# Reading a nanobody interface with an HTH luxR-type protein

The starting design is a nanobody modelled against an HTH luxR-type domain-containing protein from Actinomycetes, possibly a single domain of it.

Target sequence: MPAPDGTITPSLSPQEREALLGIARGKTTAETAADMGVSERTVNTHILRIGGKLGTLECAAMVELAYQQHHLDVPDPVDHVVSLPAEQRSILNGLAGGKTIEQIAADEQRPLSDVRRDARRMLRTLGASSAPYAVTRGWQFGLLGPTANPERSRDVAAVAGSA

Starting nanobody: EVQLLESGGGEVQPGGSLRLSCAASGFTSGPLIMSWYRQAPGKQREWVSVILLEGSTAYAESVKGRFTISRDNAKNTLYLQMSSLRAEDTAVYYCTSSLEGLLAPLSNSYYWGQGTLVTVKP

A model of the two together, with the target as the first chain:
Amino acid sequence: MPAPDGTITPSLSPQEREALLGIARGKTTAETAADMGVSERTVNTHILRIGGKLGTLECAAMVELAYQQHHLDVPDPVDHVVSLPAEQRSILNGLAGGKTIEQIAADEQRPLSDVRRDARRMLRTLGASSAPYAVTRGWQFGLLGPTANPERSRDVAAVAGSA
Amino acid sequence: EVQLLESGGGEVQPGGSLRLSCAASGFTSGPLIMSWYRQAPGKQREWVSVILLEGSTAYAESVKGRFTISRDNAKNTLYLQMSSLRAEDTAVYYCTSSLEGLLAPLSNSYYWGQGTLVTVKP
């Protein structure tokens, strides 16, 4: 049995972490349930418990907080920069922050249909099947995280400090 | 057209109890997610509790053990039993519902009620 993550012990159980990892990798609740050998109801229960602990019902925000708080390991960065148009970048940041598409549209004073279209384009640009997976992709591309600047690859490449 | 109507708010002493209700209408099928949110004066709206159609529940840490969410699926009515009320529970409480599951492709889409005021006297 792998030991619990020692960086932050926020009371995510091993099963909660496993469910969240499936979602962070773009799996549906059905796929996650199949991989875990449990029912979708059990996966939903894990998601709800994570939501209670992290204070949000938005799965994209759960994944973002999980990376920020070290509940999940940040995946390896990709070796190419992707250019995300400003409207798509704003949507990614809003979803990662726990806003719904409706809230983003209201905050930006944009038609809801336009924001939905741009969100779907954002998913395609990031190669993501869902908003939670788009957050993971955002971390991999350097669009999210402590060095959320595509030109700032130095922090990712610094090896001496972590050895 | 979807409508959510909260009721049951009012004034209560610290340590008291209230039961909020939310009648949902206009759905062709029962909403998959029903939730309570609240907004205190000068603060951001915050999630309080959620119940799924299949009965799974969760609570914000600040209310866990004191609040109980339930739903009557036949009446499409959501309840929040509040006990051991404190001054910090004073807020407008909002009922929400969604037809989508917890893992929506982009985000949840919520219908919102008008809110009901709960005041816990200092």
């Amino acid at each position: 049995m792998p030991a619990p993550d020692g960086t932050i012990t926020p009371s995510l159980s091993p099963q909660e972490r496993e469910a969240l990892l499936g979602i962070a990798r773009g799996k549906t609740t059905a796929e996650t349930a199949a991989d875990m050998g449990v029912s979708e109801r059990t996966v939903n229960t894990h998601i709800l418990r994570i939501g209670g602990k992290l204070g949000t019902l938005e799965c994209a925000a759960m994944v973002e907080l999980a990376y920020q708080q070290h509940h999940l390991d940040v995946p390896d960065p990709v070796d190419h920069v992707v250019s995300l148009p400003a409207e798509q970048r704003s949507i990614l940041n809003g979803l990662a922050g726990g806003k719904t598409i409706e809230q983003i549209a209201a905050d930006e004073q944009r038609p809801l249909s336009d924001v939905r279209r741009d969100a779907r384009r954002m998913l395609r640009t990031l190669g993501a099947s869902s908003a939670p997976y788009a957050v993971t992709r955002g971390w991999q591309f350097g669009l999210l995280g402590p060095t959320a600047n595509p030109e700032r690859s130095r922090d990712v490449a610094a090896v001496a400090g972590s050895a | 057209e979807v409508q959510l109507l909260e009721s049951g708010g009012g004034e209560v002493q610290p340590g008291g109890s209230l039961r909020l209700s939310c009648a949902a209408s206009g759905f062709t099928s029962g909403p998959l997610i029903m939730s309570w949110y609240r907004q205190a004066p000068g603060k951001q709206r915050e999630w309080v509790s959620v119940i799924l159609l299949e009965g799974s529940t969760a609570y914000a840490e600040s209310v866990k053990g004191r609040f109980t969410i339930s739903r009557d699926n036949a009446k499409n009515t959501l309840y929040l039993q509040m006990s051991s009320l404190r001054a910090e529970d004073t807020a407008v409480y909002y009922c929400t519902s969604s037809l989508e599951g917890l893992l929506a492709p982009l985000s949840n889409s919520y219908y919102w009620g008008q809110g009901t005021l709960v005041t816990v006297k200092p």

Numbering runs sequentially along each chain. The binder's framework Trp47 and CDR2 residues Val50, Leu52, Glu54 and Ala58 lie along the target's Arg41–Leu57 stretch. In CDR3, Leu102 joins them, Leu103 sits by target Ile23 and Thr29, and Leu106 reaches target Ala119 and Leu123. All structures and binding outcomes here are computer predictions, not measurements.

## G55W+S107L

Problem: What happens with G55W in CDR2 and S107L in CDR3?

Solution: The predicted effect is strongly negative. Gly55 has no stable contact, while Ser107 touches target Thr100 and hydrogen-bonds to the Ile101 backbone. Leucine's side chain cannot make that bond, but the mutant cannot be placed reliably, and neither mutation can be blamed alone. The start remains the working design.

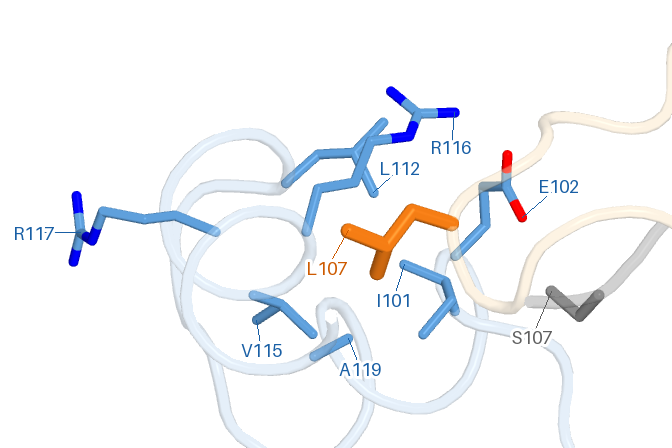
S107L overlaid on the earlier pose, with the old side chain gray, the new one orange, and target residues including Ile101, Glu102 and Arg116 blue. Here and below, any dashes link polar atoms that lie close in one sampled model; only those that persist from model to model count as bonds in the text.

## N108P

Problem: How does proline fare at CDR3 position 108?

Solution: N108P has a positive predicted effect and enters the working design. Asn108 hydrogen-bonds to target Glu58, whereas proline only grazes Glu58, Thr100 and Glu102. Binder Leu102 and Leu103 also lose some packing. Contacts do not explain the gain; proline may favor a useful loop shape.

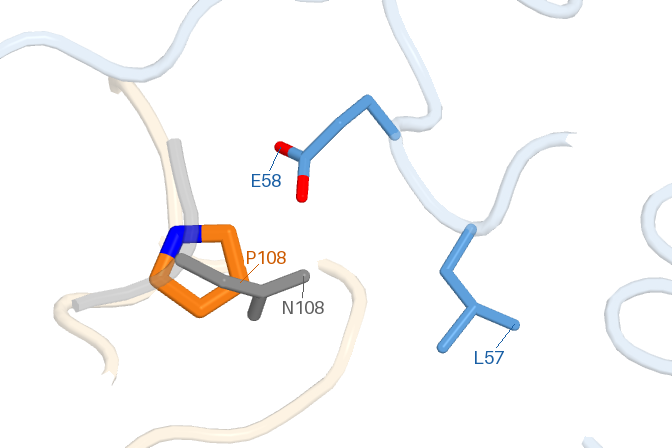
N108P beside target Leu57 and Glu58.

## L102K

Problem: What does lysine do in place of CDR3 Leu102?

Solution: Its predicted effect is strongly negative, so leucine stays. Leu102 rests against target Ile47 and Leu48, while lysine merely brushes Thr28, and binder Leu103 and Ser107 lose contacts too. A charged side chain probably suits this hydrophobic patch poorly.

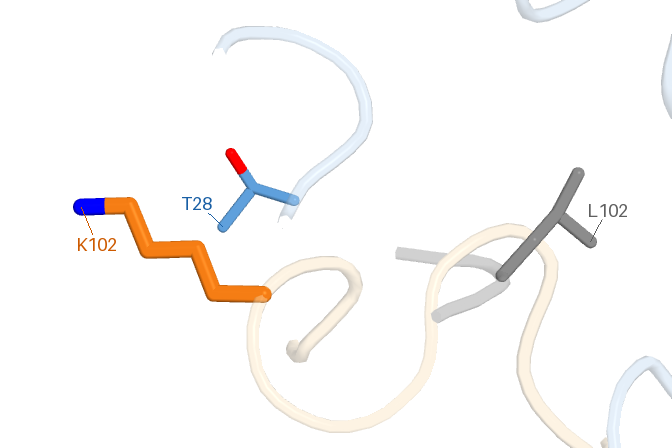
L102K near target Thr28, with the old binder overlaid on the new pose.

## V50L

Problem: How does lengthening CDR2 Val50 to leucine turn out?

Solution: The predicted effect is negative, and valine is retained. Either residue meets target Leu48 and Leu57, so the contacts offer no explanation. The shorter valine may simply fit the space better.

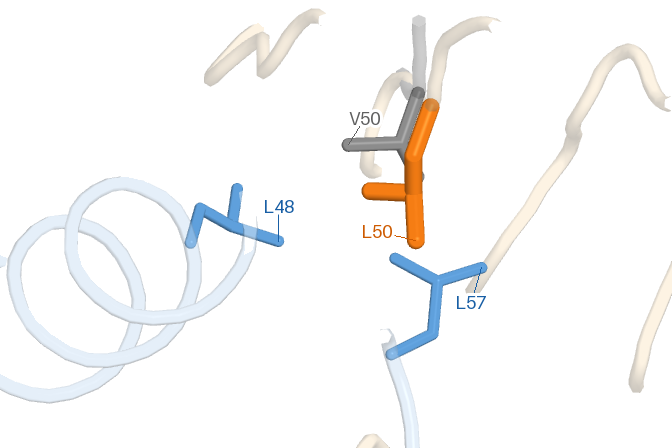
V50L with target Leu48 and Leu57.

## L103F

Problem: What follows from replacing CDR3 Leu103 with phenylalanine?

Solution: The prediction is essentially neutral, and the working design is unchanged. The ring keeps leucine's target partners, Ile23, Thr29, Ile47 and Cys59, although binder Leu102 loses touch with Ile47. The site seems to accept extra bulk without rewarding it.

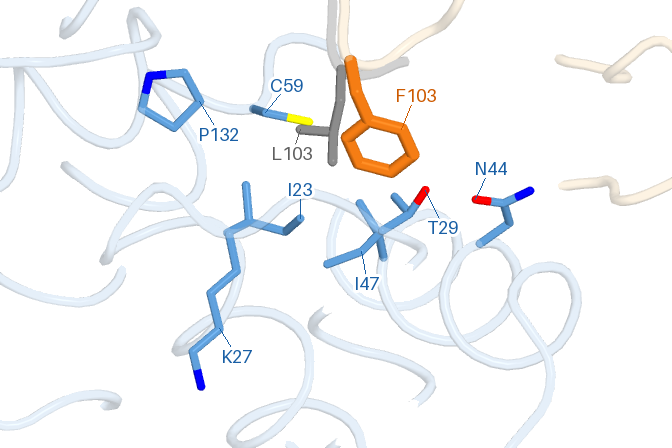
L103F among target Ile23, Thr29, Ile47 and Cys59.

## L52F

Problem: What does the same substitution do at CDR2 Leu52?

Solution: Here the predicted effect is strongly negative, and the mutant is dropped. Leucine spans target Asn44 and Leu48, but phenylalanine keeps only Leu48. Binder Glu54 also loses its backbone hydrogen bond to target Arg41, and binder Ser107 its packing against target Thr100. The ring may disturb how CDR2 sits on the helix.

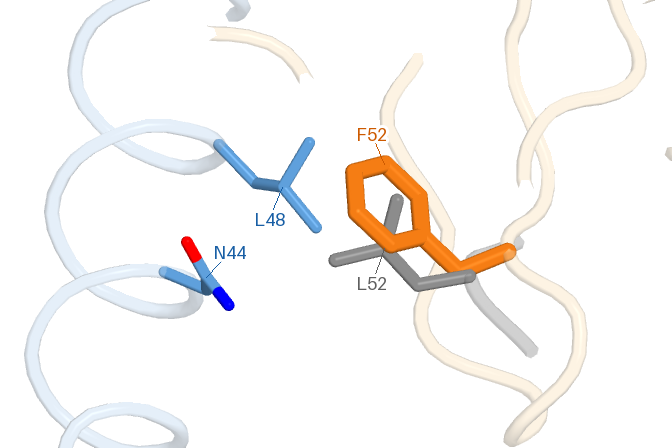
L52F beside target Asn44 and Leu48.

## T57V+L106W

Problem: How do T57V in CDR2 and L106W in CDR3 fare together?

Solution: The pair has a large negative predicted effect and is set aside. Binder position 57 only skims target Leu48, before and after. Tryptophan keeps leucine's contacts with target Ala119 and Leu123 but trades Ile101 for Arg120. It may be too bulky, though neither mutation is tested alone.

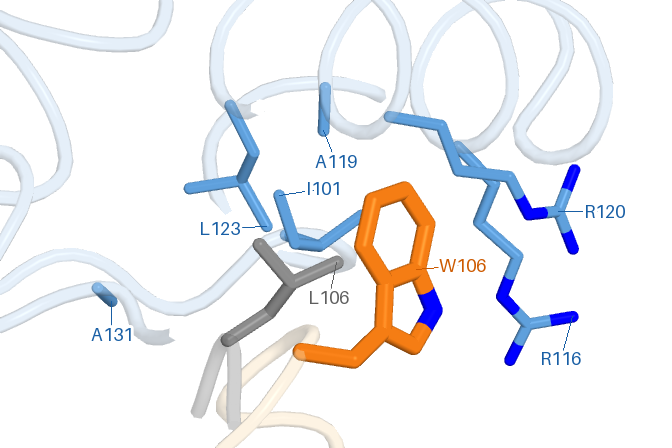
L106W with target Ile101, Ala119, Arg120 and Leu123.

## S107G

Problem: What happens when CDR3 Ser107 becomes glycine?

Solution: The predicted effect is positive, and S107G joins N108P in the working design. Serine's packing against target Thr100 and its bond to the Ile101 backbone disappear, with no lasting contact in their place. The contacts leave the gain unexplained; glycine may permit a favorable turn before binder Pro108.

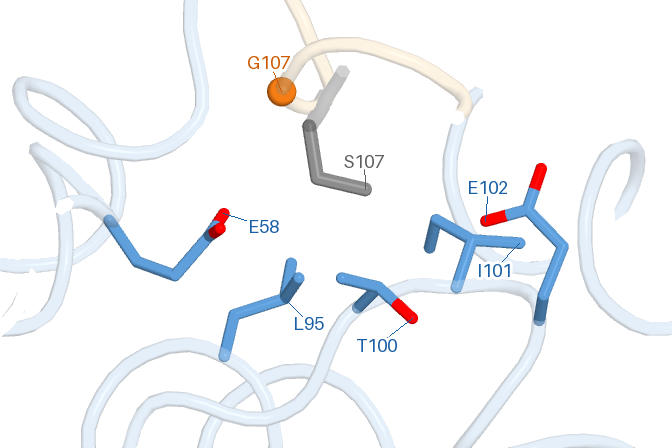
S107G near target Thr100, Ile101 and Glu102.

## S109R

Problem: What does arginine bring to CDR3 position 109?

Solution: Predicted binding hardly changes, so serine stays. Ser109 hydrogen-bonds to target Glu102, whereas arginine leans against target Arg116, close to the positive charges of Arg116 and Arg120. New packing may offset the repulsion and the lost bond.

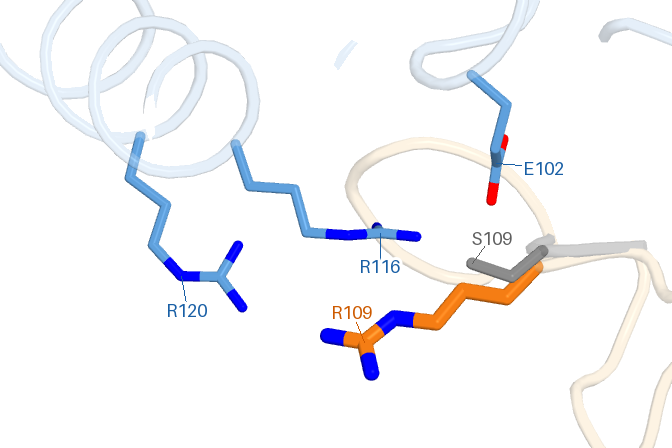
S109R with target Glu102, Arg116 and Arg120.

## P105G

Problem: How does glycine compare with CDR3 Pro105?

Solution: This mutation has a negative predicted effect and is not kept. The backbone hydrogen bond with target Ala131 survives, so contacts do not account for the decline. Glycine may leave this part of the loop too flexible.

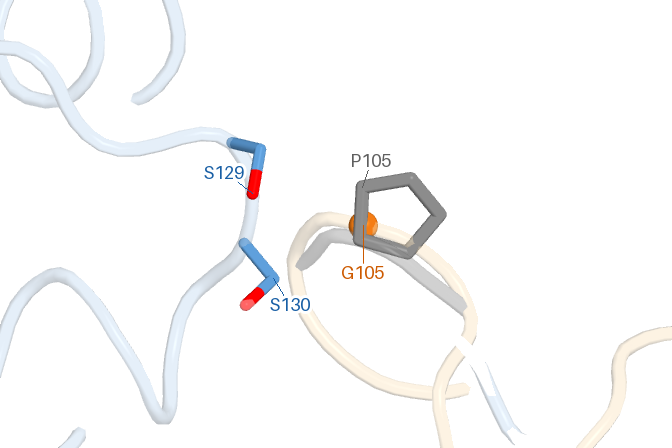
P105G beside target Ser129 and Ser130.

## E54V+T57N

Problem: What comes of combining E54V and T57N in CDR2?

Solution: The predicted effect is about neutral, and neither is carried forward. Valine gives up glutamate's charge but still lies against target Arg41 and gains a hydrogen bond to it through the binder backbone. Asn57, like threonine, scarcely reaches target Leu48. A charge at position 54 appears dispensable in this mutant.

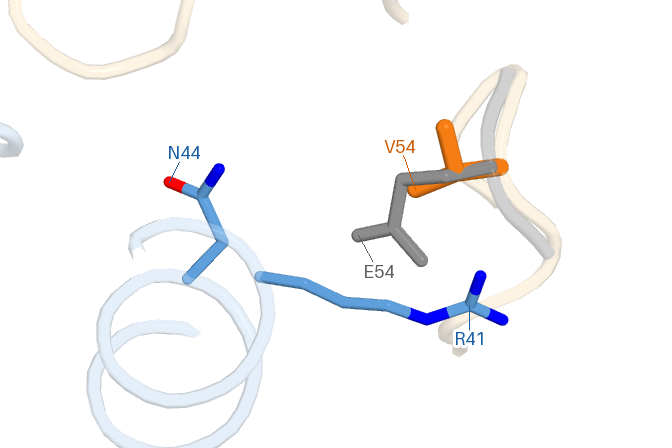
E54V with target Arg41 and Asn44.

## P105A

Problem: How does alanine compare with CDR3 Pro105?

Solution: The prediction comes out neutral, and proline remains. The backbone bond with target Ala131 again persists. Since alanine is tolerated and glycine is worse, this position may need only some backbone restraint, which even a methyl side chain supplies.

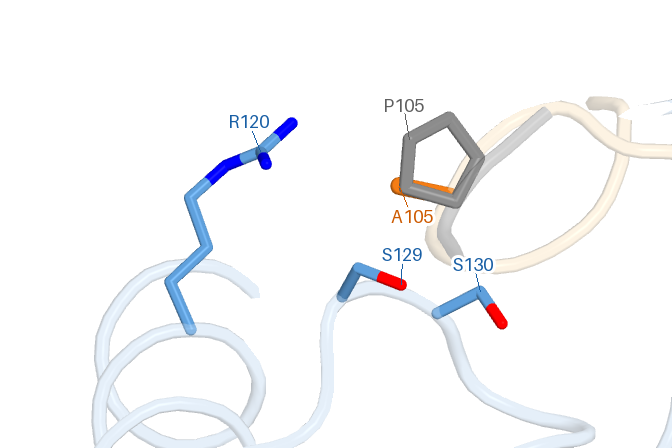
P105A near target Arg120, Ser129 and Ser130.

## Y59E+L103V

Problem: What results from Y59E in CDR2 with L103V in CDR3?

Solution: There is little predicted effect, and the working design stands. Binder position 59 makes only glancing contact with target Gly52 either way. Valine keeps leucine's contacts with target Ile23 and Thr29 but loses Ile47 and Cys59. That packing seems expendable, unless Y59E compensates.

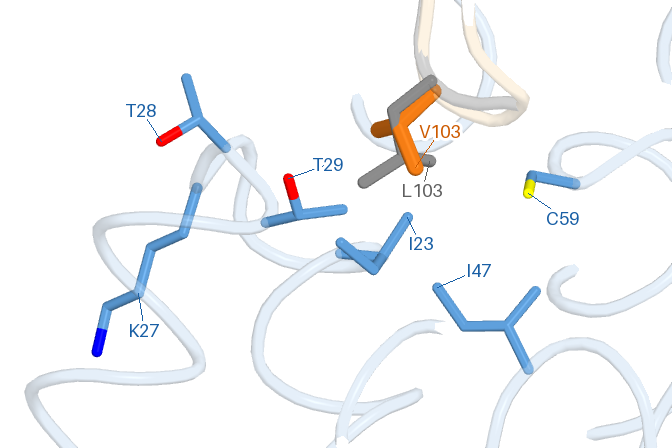
L103V among target Ile23, Thr29, Ile47 and Cys59.

## P108S

Problem: What happens when CDR3 Pro108 becomes serine?

Solution: A strongly negative effect is predicted, so proline stays. Proline just brushes target Glu58 and serine just brushes Glu102, while binder Glu54 gains a hydrogen bond to target Asn44. These contacts do not explain the drop. Proline's advantage over both asparagine and serine suggests that backbone restraint matters here.

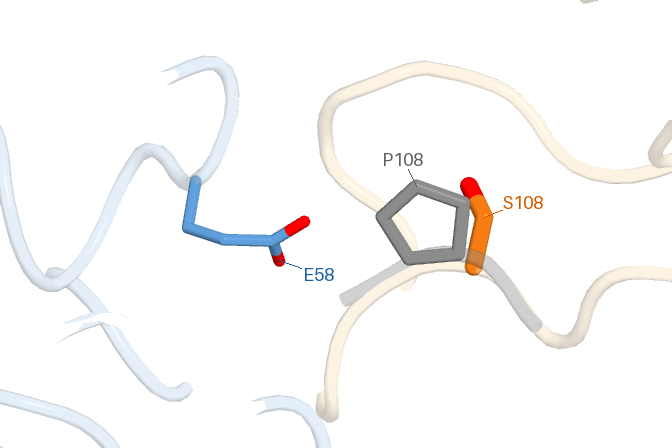
P108S beside target Glu58.

## A58G+L103S

Problem: How do A58G in CDR2 and L103S in CDR3 fare together?

Solution: Their predicted effect is positive, and both enter the working design. Gly58 gives up most of alanine's contact with target Leu48. Ser103 exchanges leucine's largely hydrophobic packing for contact with target Thr28 and hydrogen bonds to the backbone and side chain of Thr29. Binder Glu54 and Tyr110 gain hydrogen bonds to target Asn44 and Glu58, respectively, while binder Trp47 loses target Gly55. Serine's polar fit plausibly helps, but the credit cannot be divided.

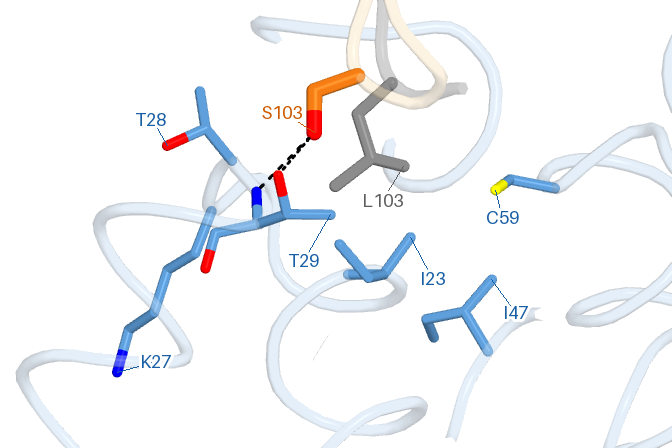
L103S with target Ile23, Thr28, Thr29, Ile47 and Cys59.

## What this target wants

The best design overall carries A58G+L103S+S107G+N108P. Its predicted binding is far better than the start's, and its interface is modelled with confidence.

Final nanobody: EVQLLESGGGEVQPGGSLRLSCAASGFTSGPLIMSWYRQAPGKQREWVSVILLEGSTGYAESVKGRFTISRDNAKNTLYLQMSSLRAEDTAVYYCTSSLEGLSAPLGPSYYWGQGTLVTVKP

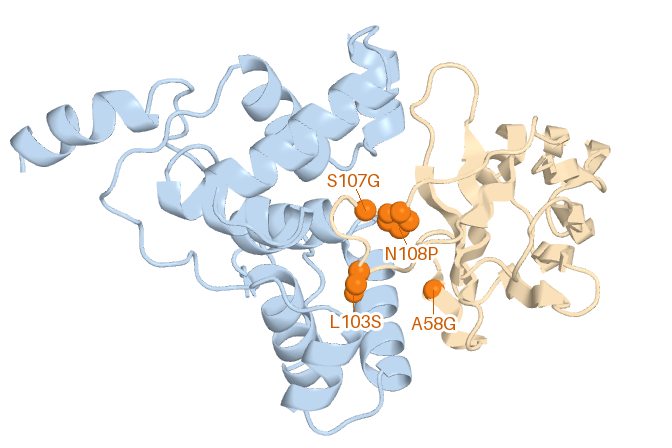
The final complex, with the target pale blue, the binder pale orange, and side chains that differ from the start as orange spheres.

The predictions favor a hydrophobic cover over target Leu48 and Leu57, supplied by the binder's aliphatic Val50, Leu52 and Leu102 and aromatic Trp47 and Tyr110. Binder Leu106 covers a separate patch at target Ala119 and Leu123.

Polar contacts surround these patches: binder Glu54 forms a salt bridge with target Arg41, Ser103 bonds to target Thr29, Ser109 to target Glu102 and Arg116, and Tyr110 to target Glu58. Positions 54, 103 and 109 tolerate other chemistry, although Ser103 paired with Gly58 is preferred.

CDR3 shape appears to matter too, with the predictions favoring proline or alanine at 105, glycine at 107 and proline at 108. They disfavor lysine at 102, the larger replacements tried at 50 and 52, glycine at 105 and serine at 108. Extra bulk at 106 or 107 is also suspect, though that evidence comes only from paired mutations.